# Reshaping a minibinder against tubulin-specific chaperone A

The starting design was an 86-residue minibinder that laid two helices against a helical face of its target, tubulin-specific chaperone A from flowering plants (Mesangiospermae).

Target sequence: MATLRNLKIKTSTCKRIVKELRSYEKEVEKEAAKTANMKENGADPYDLKQQENVLAESRMMVPDCHKRLETALADLKATLAELKEANEQGAEIGEAESTITEVEAVVKPTEE

Starting design: SPQRFEYFKIELKSLVFQLERQEDDEEILELLEAIVDVLEDEDEDDPEEVLEAVFALLDAIGKGEVKNKSLFDRIVSFVEEFRRSQ

Predicted complex (target, then binder):
């Protein structure tokens, strides 16, 4: 049975996963820039190899995070739909809708 | 090596997010996010200073009612093992 409390929890879950994803993406961007700079400047091959391993490690975190976010989004949407069907009201409804909009911008910009 | 420290920070951040997903106490969540902030701080270039800050935050979290104690203990051990390897 869907409740406003359940909706709030699922909204928070999505928000935390988005923060986690943004953290990993920022790390990937930083490590990719460092790697590109090392290549441009002719860094020692051993150091470059180690930096490439760091970049690869950071990149591995992103796909898992996307998968978890898609699952959490689907669950949030299902809960919201049930509460709307029941004509439930509360601040939690608007918060869930705002969060869905944010998450969909993150996971769907290039789904073709 | 700088690369080992980068691996450590990436892995620690992942474990902290994993614990964060299982917590619902606002004070514990704020402390976990503070650990992430320390790991992402571009001014941190001394591993010992980062470790000191992380241990202080872990100590504060440990005084609370952590829901997943075994994951918390694993995080503490992971940081301690890194410190010993320095």
């Amino acid at each position: 049975m869907a409740t406003l409390r359940n909706l709030k929890i699922k909204t928070s879950t999505c928000k935390r996963i988005v923060k986690e994803l943004r953290s990993y993406e920022k790390e990937v961007e930083k490590e990719a820039a460092k790697t590109a700079n090392m290549k441009e400047n002719g860094a020692d091959p051993y150091d470059l190899k180690q930096q490439e391993n760091v970049l690869a490690e950071s990149r591995m975190m992103v796909p898992d995070c996307h998968k978890r976010l898609e699952t959490a989004l689907a669950d949030l949407k299902a809960t919201l739909a049930e509460l709307k069907e029941a004509n439930e009201q509360g601040a939690e409804i608007g918060e869930a809708e705002s969060t869905i909009t944010e998450v969909e911008a993150v996971v769907k910009p290039t789904e073709e | 090596s700088p690369q080992r420290f980068e691996y450590f920070k990436i892995e620690l951040k992942s474990l902290v997010f994993q614990l964060e997903r299982q917590e619902d106490d606002e004070e514990i969540l704020e402390l976990l996010e503070a650990i992430v902030d320390v790991l992402e701080d571009e001014d941190e270039d001394d591993p010992e200073e980062v470790l000191e800050a992380v241990f202080a935050l872990l100590d504060a979290i440990g005084k609370g009612e952590v829901k997943n104690k075994s994951l918390f203990d694993r995080i503490v051990s992971f940081v301690e093992e890194f410190r010993r390897s320095q």

On the binder's first helix, Tyr7, Ile10 and Phe17 formed a hydrophobic stripe, while Lys13 and Arg21 made polar contacts. The second helix met target Arg16, Lys19 and Ser23. All structures and binding effects here are model predictions, and experiments might show otherwise.

Each round made one or two swaps in the binder and compared the result with the best design so far, called the reference.

## Round 1: Arg21Phe and Glu40Leu

Together, Arg21Phe and Glu40Leu were predicted to be harmful. Arg21 had formed a salt bridge with target Glu20, and Glu40, on the second helix, a hydrogen bond with target Ser23. Neither hydrophobic replacement could supply such bonds, a plausible cost, although the variant could not be placed reliably on the target.

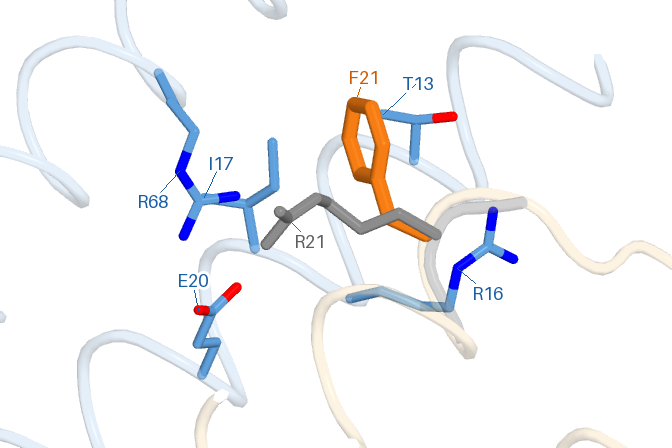
Arg21Phe near target Arg16, Glu20 and Arg68, with the old side chain gray, the new one orange and target residues blue. Dashes in these pictures mark polar contacts in a single prediction; the text follows the consensus of the predictions, so the two can differ.

## Round 2: Lys13Asn

With Lys13Asn, the design was predicted to bind more weakly. Lys13 had hydrogen-bonded to target Ser23. Asparagine may be too short to do the same, but its position was uncertain.

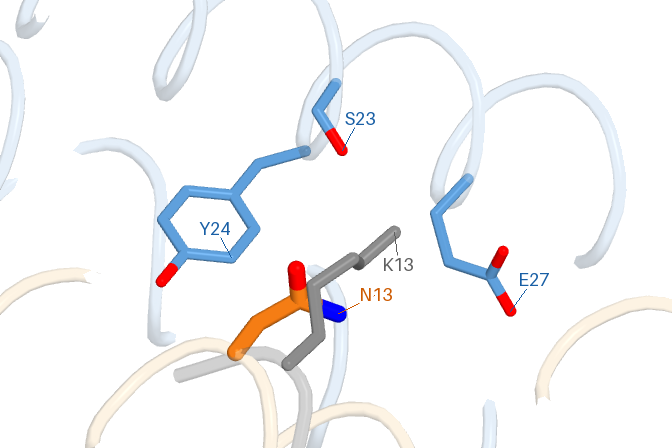
Lys13Asn, overlaid on the earlier pose, beside target Ser23, Tyr24 and Glu27.

## Round 3: Ile10Met

Ile10Met was predicted to be harmful, leaving the starting design as the reference. Ile10 had rested against target Glu27 and Ser58. No dependable pose emerged with methionine, whose flexible chain may fit here less well than branched isoleucine.

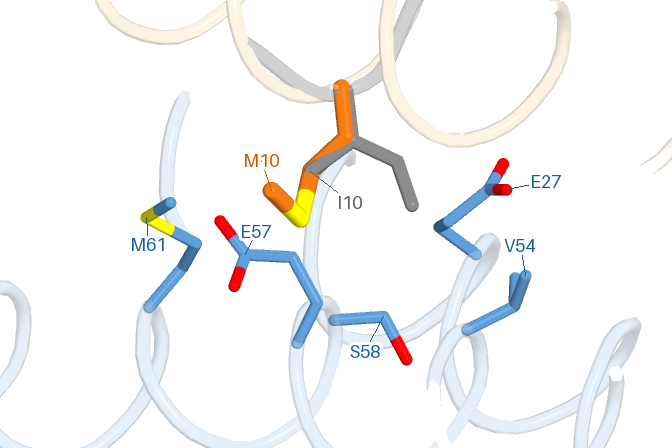
Ile10Met, overlaid on the earlier pose, near target Glu27, Val54 and Ser58.

## Round 4: Leu29Ala and Glu33Tyr

The second-helix swaps Leu29Ala and Glu33Tyr gave a design predicted to bind far more tightly, which became the reference. Alanine gave up leucine's contact with target Arg16, while tyrosine replaced a salt bridge to target Lys19 with packing, as an aromatic ring can do along lysine's hydrocarbon stem.

Elsewhere, binder Glu20 and Glu23 gained backbone hydrogen bonds to target Arg16, and binder Glu42 met target Lys30. This round alone could not divide the credit between the swaps.

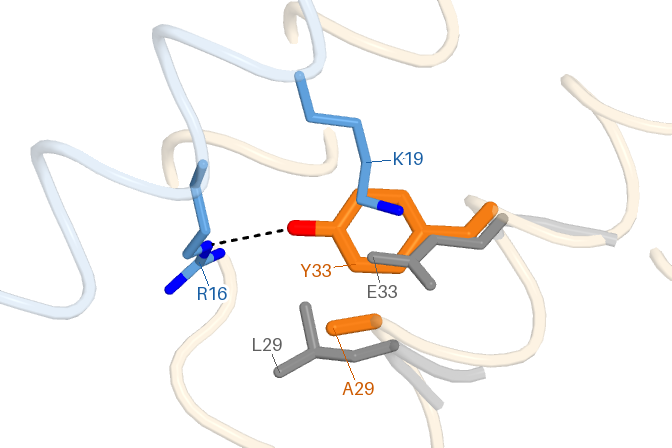
Leu29Ala and Glu33Tyr with target Arg16 and Lys19.

## Round 5: Gln3Ile

Gln3Ile, early in the first helix, was predicted to be helpful and was carried forward. Glutamine had leaned on target Gln50 and Val54, whereas isoleucine made no lasting contact. The benefit may have been indirect: binder Tyr7 left target Glu57 to meet Gln50 and hydrogen-bond to Gln51, and binder Glu6 no longer sat near the like charges of target Glu27 and Glu31.

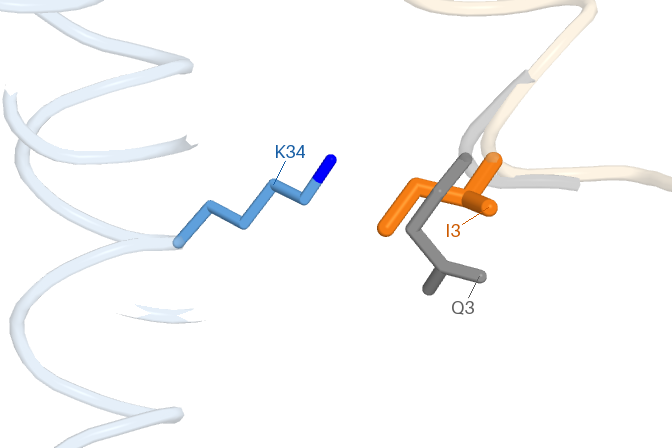
Gln3Ile near target Lys34, with the old binder overlaid on the new pose.

## Round 6: Glu30Asn

Glu30Asn was predicted to be harmless but offered no gain, so it was not kept. Neither side chain at this second-helix position engaged the target consistently, which probably explains the indifference.

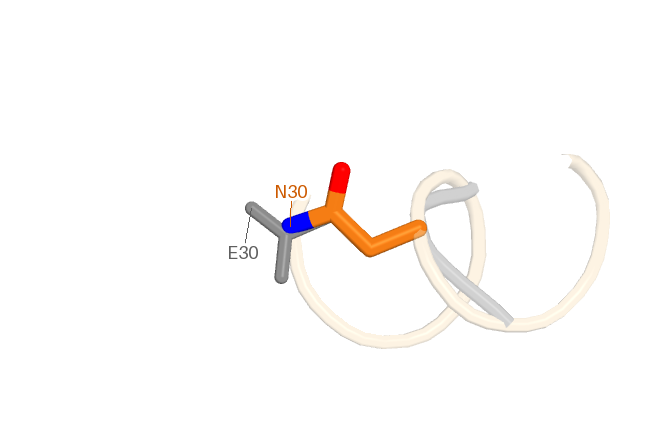
Glu30Asn, with no target residue close enough to draw.

## Round 7: Lys13Tyr and Arg21Tyr

The variant carrying Lys13Tyr and Arg21Tyr was predicted to bind far more weakly. In the reference, Lys13 bonded to target Ser23 and Glu27, and Arg21 paired with target Glu20. The tyrosines could not be located with confidence, but removing two positive charges opposite these glutamates was a likely cause.

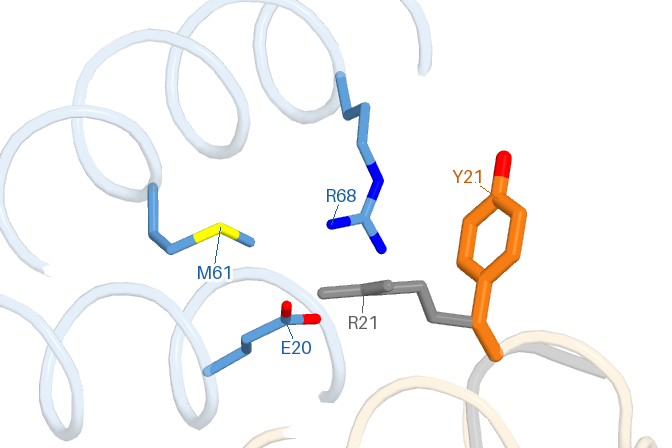
Arg21Tyr, overlaid on the earlier pose, near target Glu20, Met61 and Arg68.

## Round 8: Glu20Ile and Glu40Ile

Glu20Ile with Glu40Ile was predicted to be harmful. Binder position 20 kept its backbone hydrogen bond to target Arg16 but lost its salt bridge and packing there. Position 40 exchanged a hydrogen bond to target Ser23 and a salt bridge to target Lys26 for a glancing contact with the serine. Either loss could have mattered.

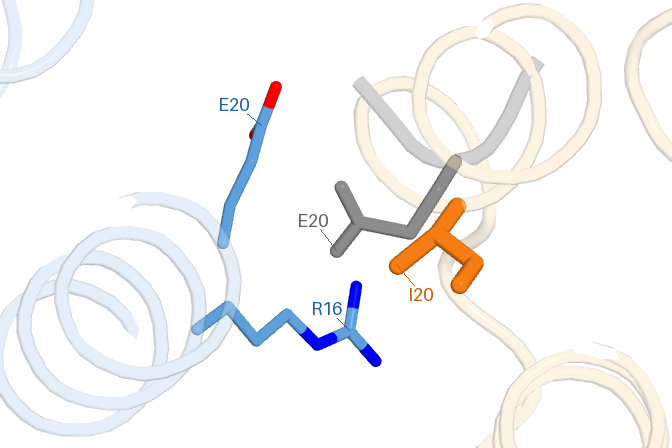
Glu20Ile beside target Arg16 and Glu20.

## Round 9: Phe17Lys and Val36Gln

Combining Phe17Lys and Val36Gln was predicted to be very harmful. Phe17 had covered target Glu20, Ser23 and Tyr24, while Val36, on the second helix, only grazed that serine. The variant had no trustworthy pose, perhaps because charged and polar groups had replaced hydrophobic ones in the middle of the interface.

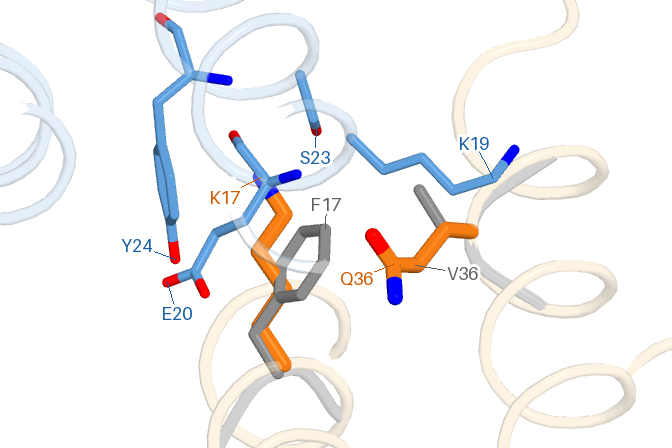
Phe17Lys and Val36Gln, overlaid on the earlier pose, with target Lys19, Glu20, Ser23 and Tyr24.

## Round 10: Tyr33Glu

After the reversal Tyr33Glu, the design was predicted to bind far more weakly. Tyrosine had lain against target Arg16 and Lys19 and hydrogen-bonded to the arginine. Glutamate held neither, the binder shifted, and binder Glu20 lost its backbone bond to target Arg16. Because Ala29 remained, this swap isolated the value of Tyr33 to the reference.

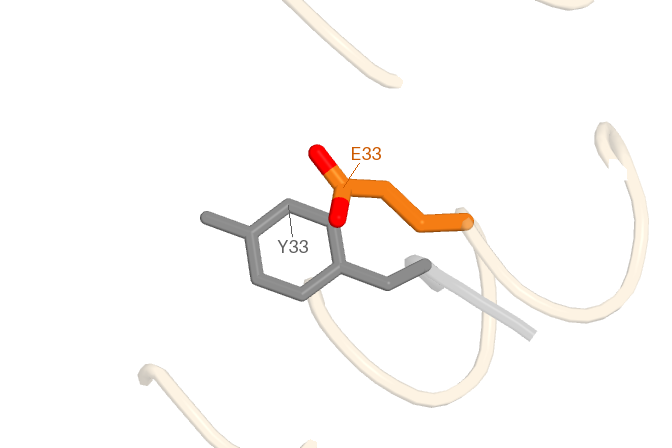
Tyr33Glu, with the old binder overlaid on the new pose and no target residue close enough to draw.

## Round 11: Phe17Glu and Glu20Asn

Phe17Glu and Glu20Asn were jointly predicted to be very harmful. They removed both the central ring and a salt bridge to target Arg16. The new Glu17 may also have repelled target Glu20, though the pose was too uncertain to tell.

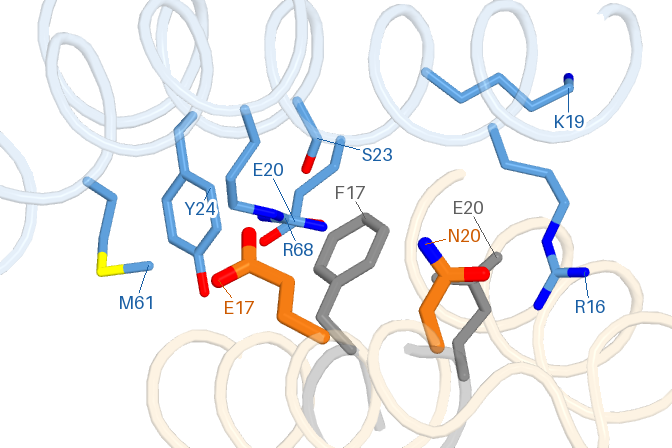
Phe17Glu and Glu20Asn, overlaid on the earlier pose, near target Arg16, Glu20, Ser23 and Tyr24.

## Round 12: Ser14Arg and Glu20Ile

With Ser14Arg and Glu20Ile, both on the first helix, the design was predicted to bind more tightly and became the reference. Serine had only brushed target Tyr24; the longer arginine formed a salt bridge with target Glu27 and lay against target Met61.

Ile20 again kept the backbone bond to target Arg16, shedding a salt bridge but also a repulsion from target Glu20. Arginine's added contacts offer an explanation, although neither swap was tested alone.

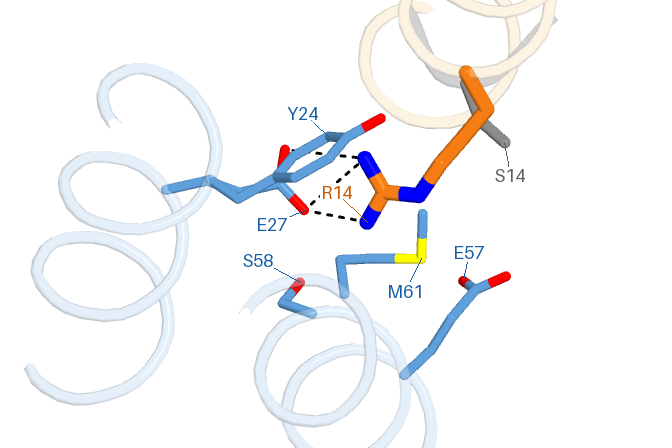
Ser14Arg among target Tyr24, Glu27 and Met61.

## Round 13: Arg14His

Arg14His was predicted to be harmless, with binding about unchanged, and the reference kept arginine. Histidine traded the salt bridge to target Glu27 for a hydrogen bond and nestled against target Tyr24, Glu57 and Met61. A polar bond with broader packing apparently served as well as the charge pair.

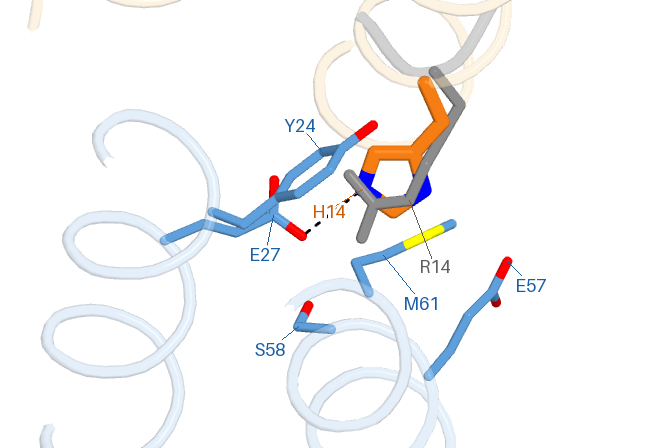
Arg14His with target Tyr24, Glu27, Glu57 and Met61.

## Round 14: Arg14Trp and Arg21Gln

The pair Arg14Trp and Arg21Gln was predicted to be strongly harmful. Tryptophan still touched target Met61 but made no bond to target Glu27, and glutamine reduced the salt bridge with target Glu20 to a hydrogen bond. Binder Tyr7 also lost target Gln50 and Gln51, suggesting that the disturbance spread along the helix.

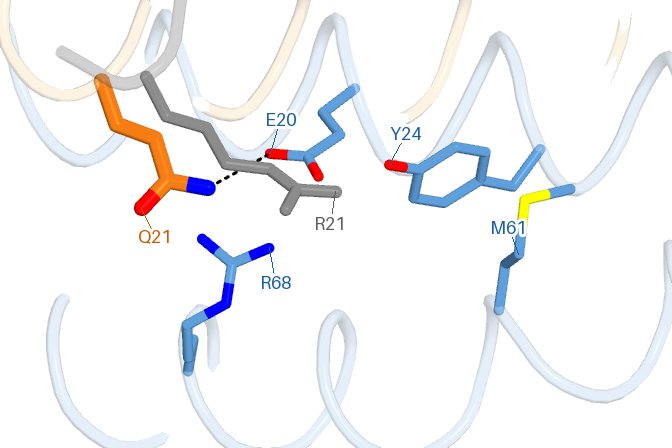
Arg21Gln near target Glu20, Tyr24 and Arg68.

## Round 15: Arg14Val and Glu26Trp

Arg14Val and Glu26Trp produced a design predicted to bind far more weakly. Valine retained only the contact with target Met61. Glu26, on the second helix, had hydrogen-bonded to target Ser12 and paired with target Arg16, whereas tryptophan merely rested on the serine. Packing apparently could not replace these polar bonds, and binder Tyr7 again lost its hold on target Gln50 and Gln51.

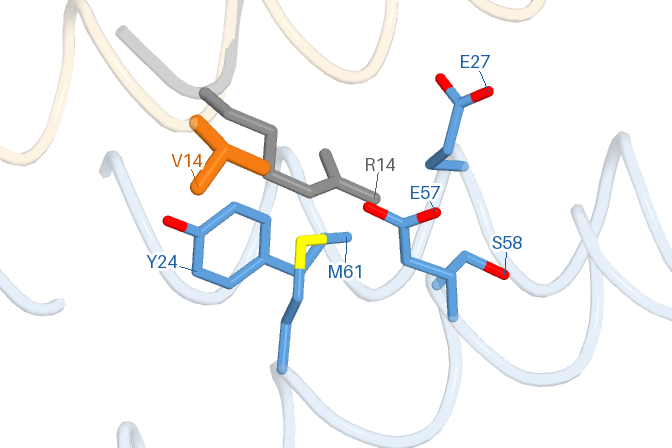
Arg14Val near target Tyr24, Glu27 and Met61.

## Round 16: Phe17Asn and Glu26Gln

Phe17Asn with Glu26Gln was predicted to be very harmful. The swaps removed the ring lying against target Tyr24 and the charge facing target Arg16, and no reliable pose remained. Every replacement of Phe17 had fared badly, suggesting an anchoring role, although each came with a second swap.

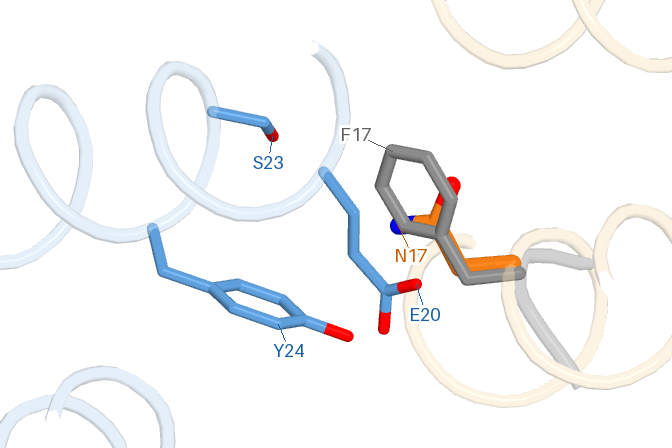
Phe17Asn, overlaid on the earlier pose, with target Glu20, Ser23 and Tyr24.

## Round 17: Arg14His and Gln22Glu

Arg14His plus Gln22Glu was predicted to leave binding about the same, so the reference stood. Histidine repeated its broad packing and its hydrogen bond to target Glu27. Position 22, at the end of the first helix, had no persistent target partner before or after.

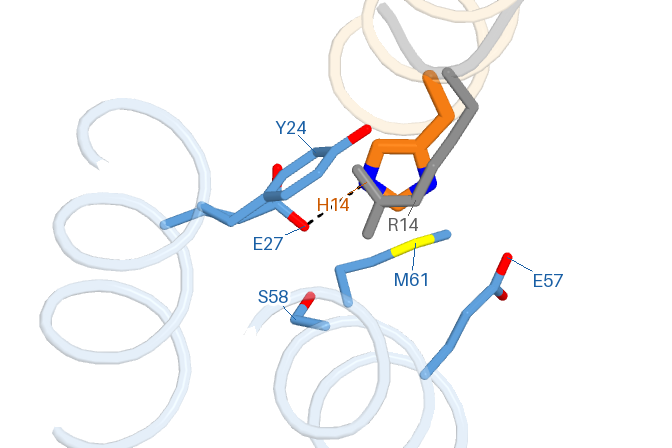
Arg14His beside target Tyr24, Glu27, Glu57 and Met61.

## Round 18: Arg14Phe and Arg21Glu

Given Arg14Phe and Arg21Glu, the design was predicted to bind far more weakly. Phenylalanine kept the contact with target Met61 but not the bond to target Glu27. Glu21 gained a salt bridge to target Arg68 yet faced the like charge of target Glu20. As in round 14, binder Tyr7 lost contacts and binder Glu6 approached target Glu27 and Glu31. The new bridge evidently did not compensate.

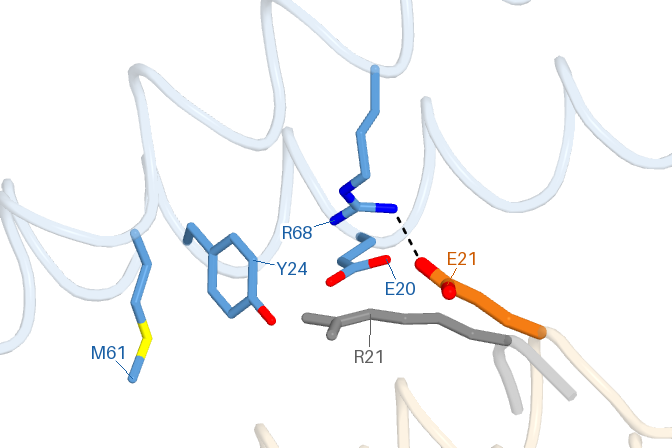
Arg21Glu with target Glu20 and Arg68.

## Round 19: Glu40Asn

Glu40Asn was predicted to be harmful and was not kept. Asparagine preserved the hydrogen bond to target Ser23, so its own contact did not explain the result. Binder Lys13, however, lost its bond to that serine, hinting that the glutamate had helped position the lysine.

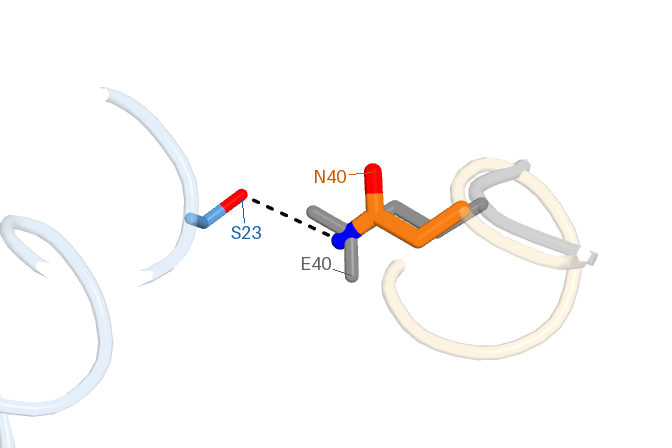
Glu40Asn beside target Ser23.

## The final design

The best design came from round 12 and carried Gln3Ile, Ser14Arg, Glu20Ile, Leu29Ala and Glu33Tyr. It had a confidently modelled interface and was predicted to bind far more tightly than the starting design.

Final sequence: SPIRFEYFKIELKRLVFQLIRQEDDEEIAELLYAIVDVLEDEDEDDPEEVLEAVFALLDAIGKGEVKNKSLFDRIVSFVEEFRRSQ

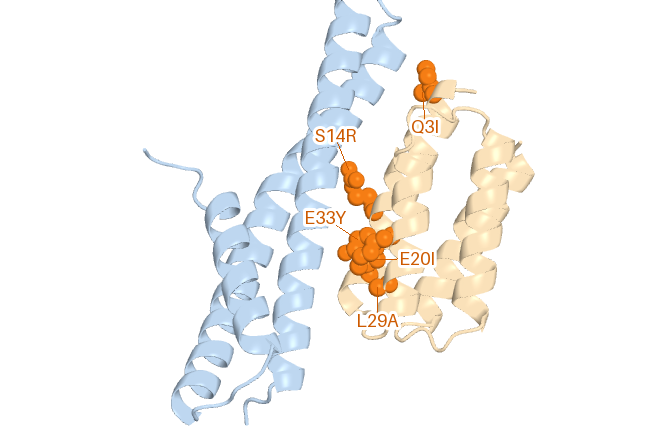
The final complex, with the target pale blue, the binder pale orange and side chains that differ from the start as orange spheres.

## What this target wants from a binder

On the binder's first helix, the predictions favor isoleucine at 10 and phenylalanine at 17 for packing, with Lys13 and Arg21 answering target Glu27 and Glu20. Position 14 suits arginine or histidine, which both touch target Met61 and bond to target Glu27. Isoleucine at 3 seems to help indirectly, letting Tyr7 engage target Gln50 and Gln51.

On the second helix, they favor tyrosine at 33 against target Arg16 and Lys19, glutamate at 26 facing target Ser12 and Arg16, and glutamate at 40 beside target Ser23. Binder positions 22 and 30 tolerated the polar swaps tried.

The predictions argue against making binder position 17 polar, returning 33 to glutamate, or replacing the charged residues at 13, 14, 21, 26 and 40 with hydrophobic ones. Much of that evidence came from paired swaps, so the preferences tested singly, at 3, 10, 13, 33 and 40, are the most secure.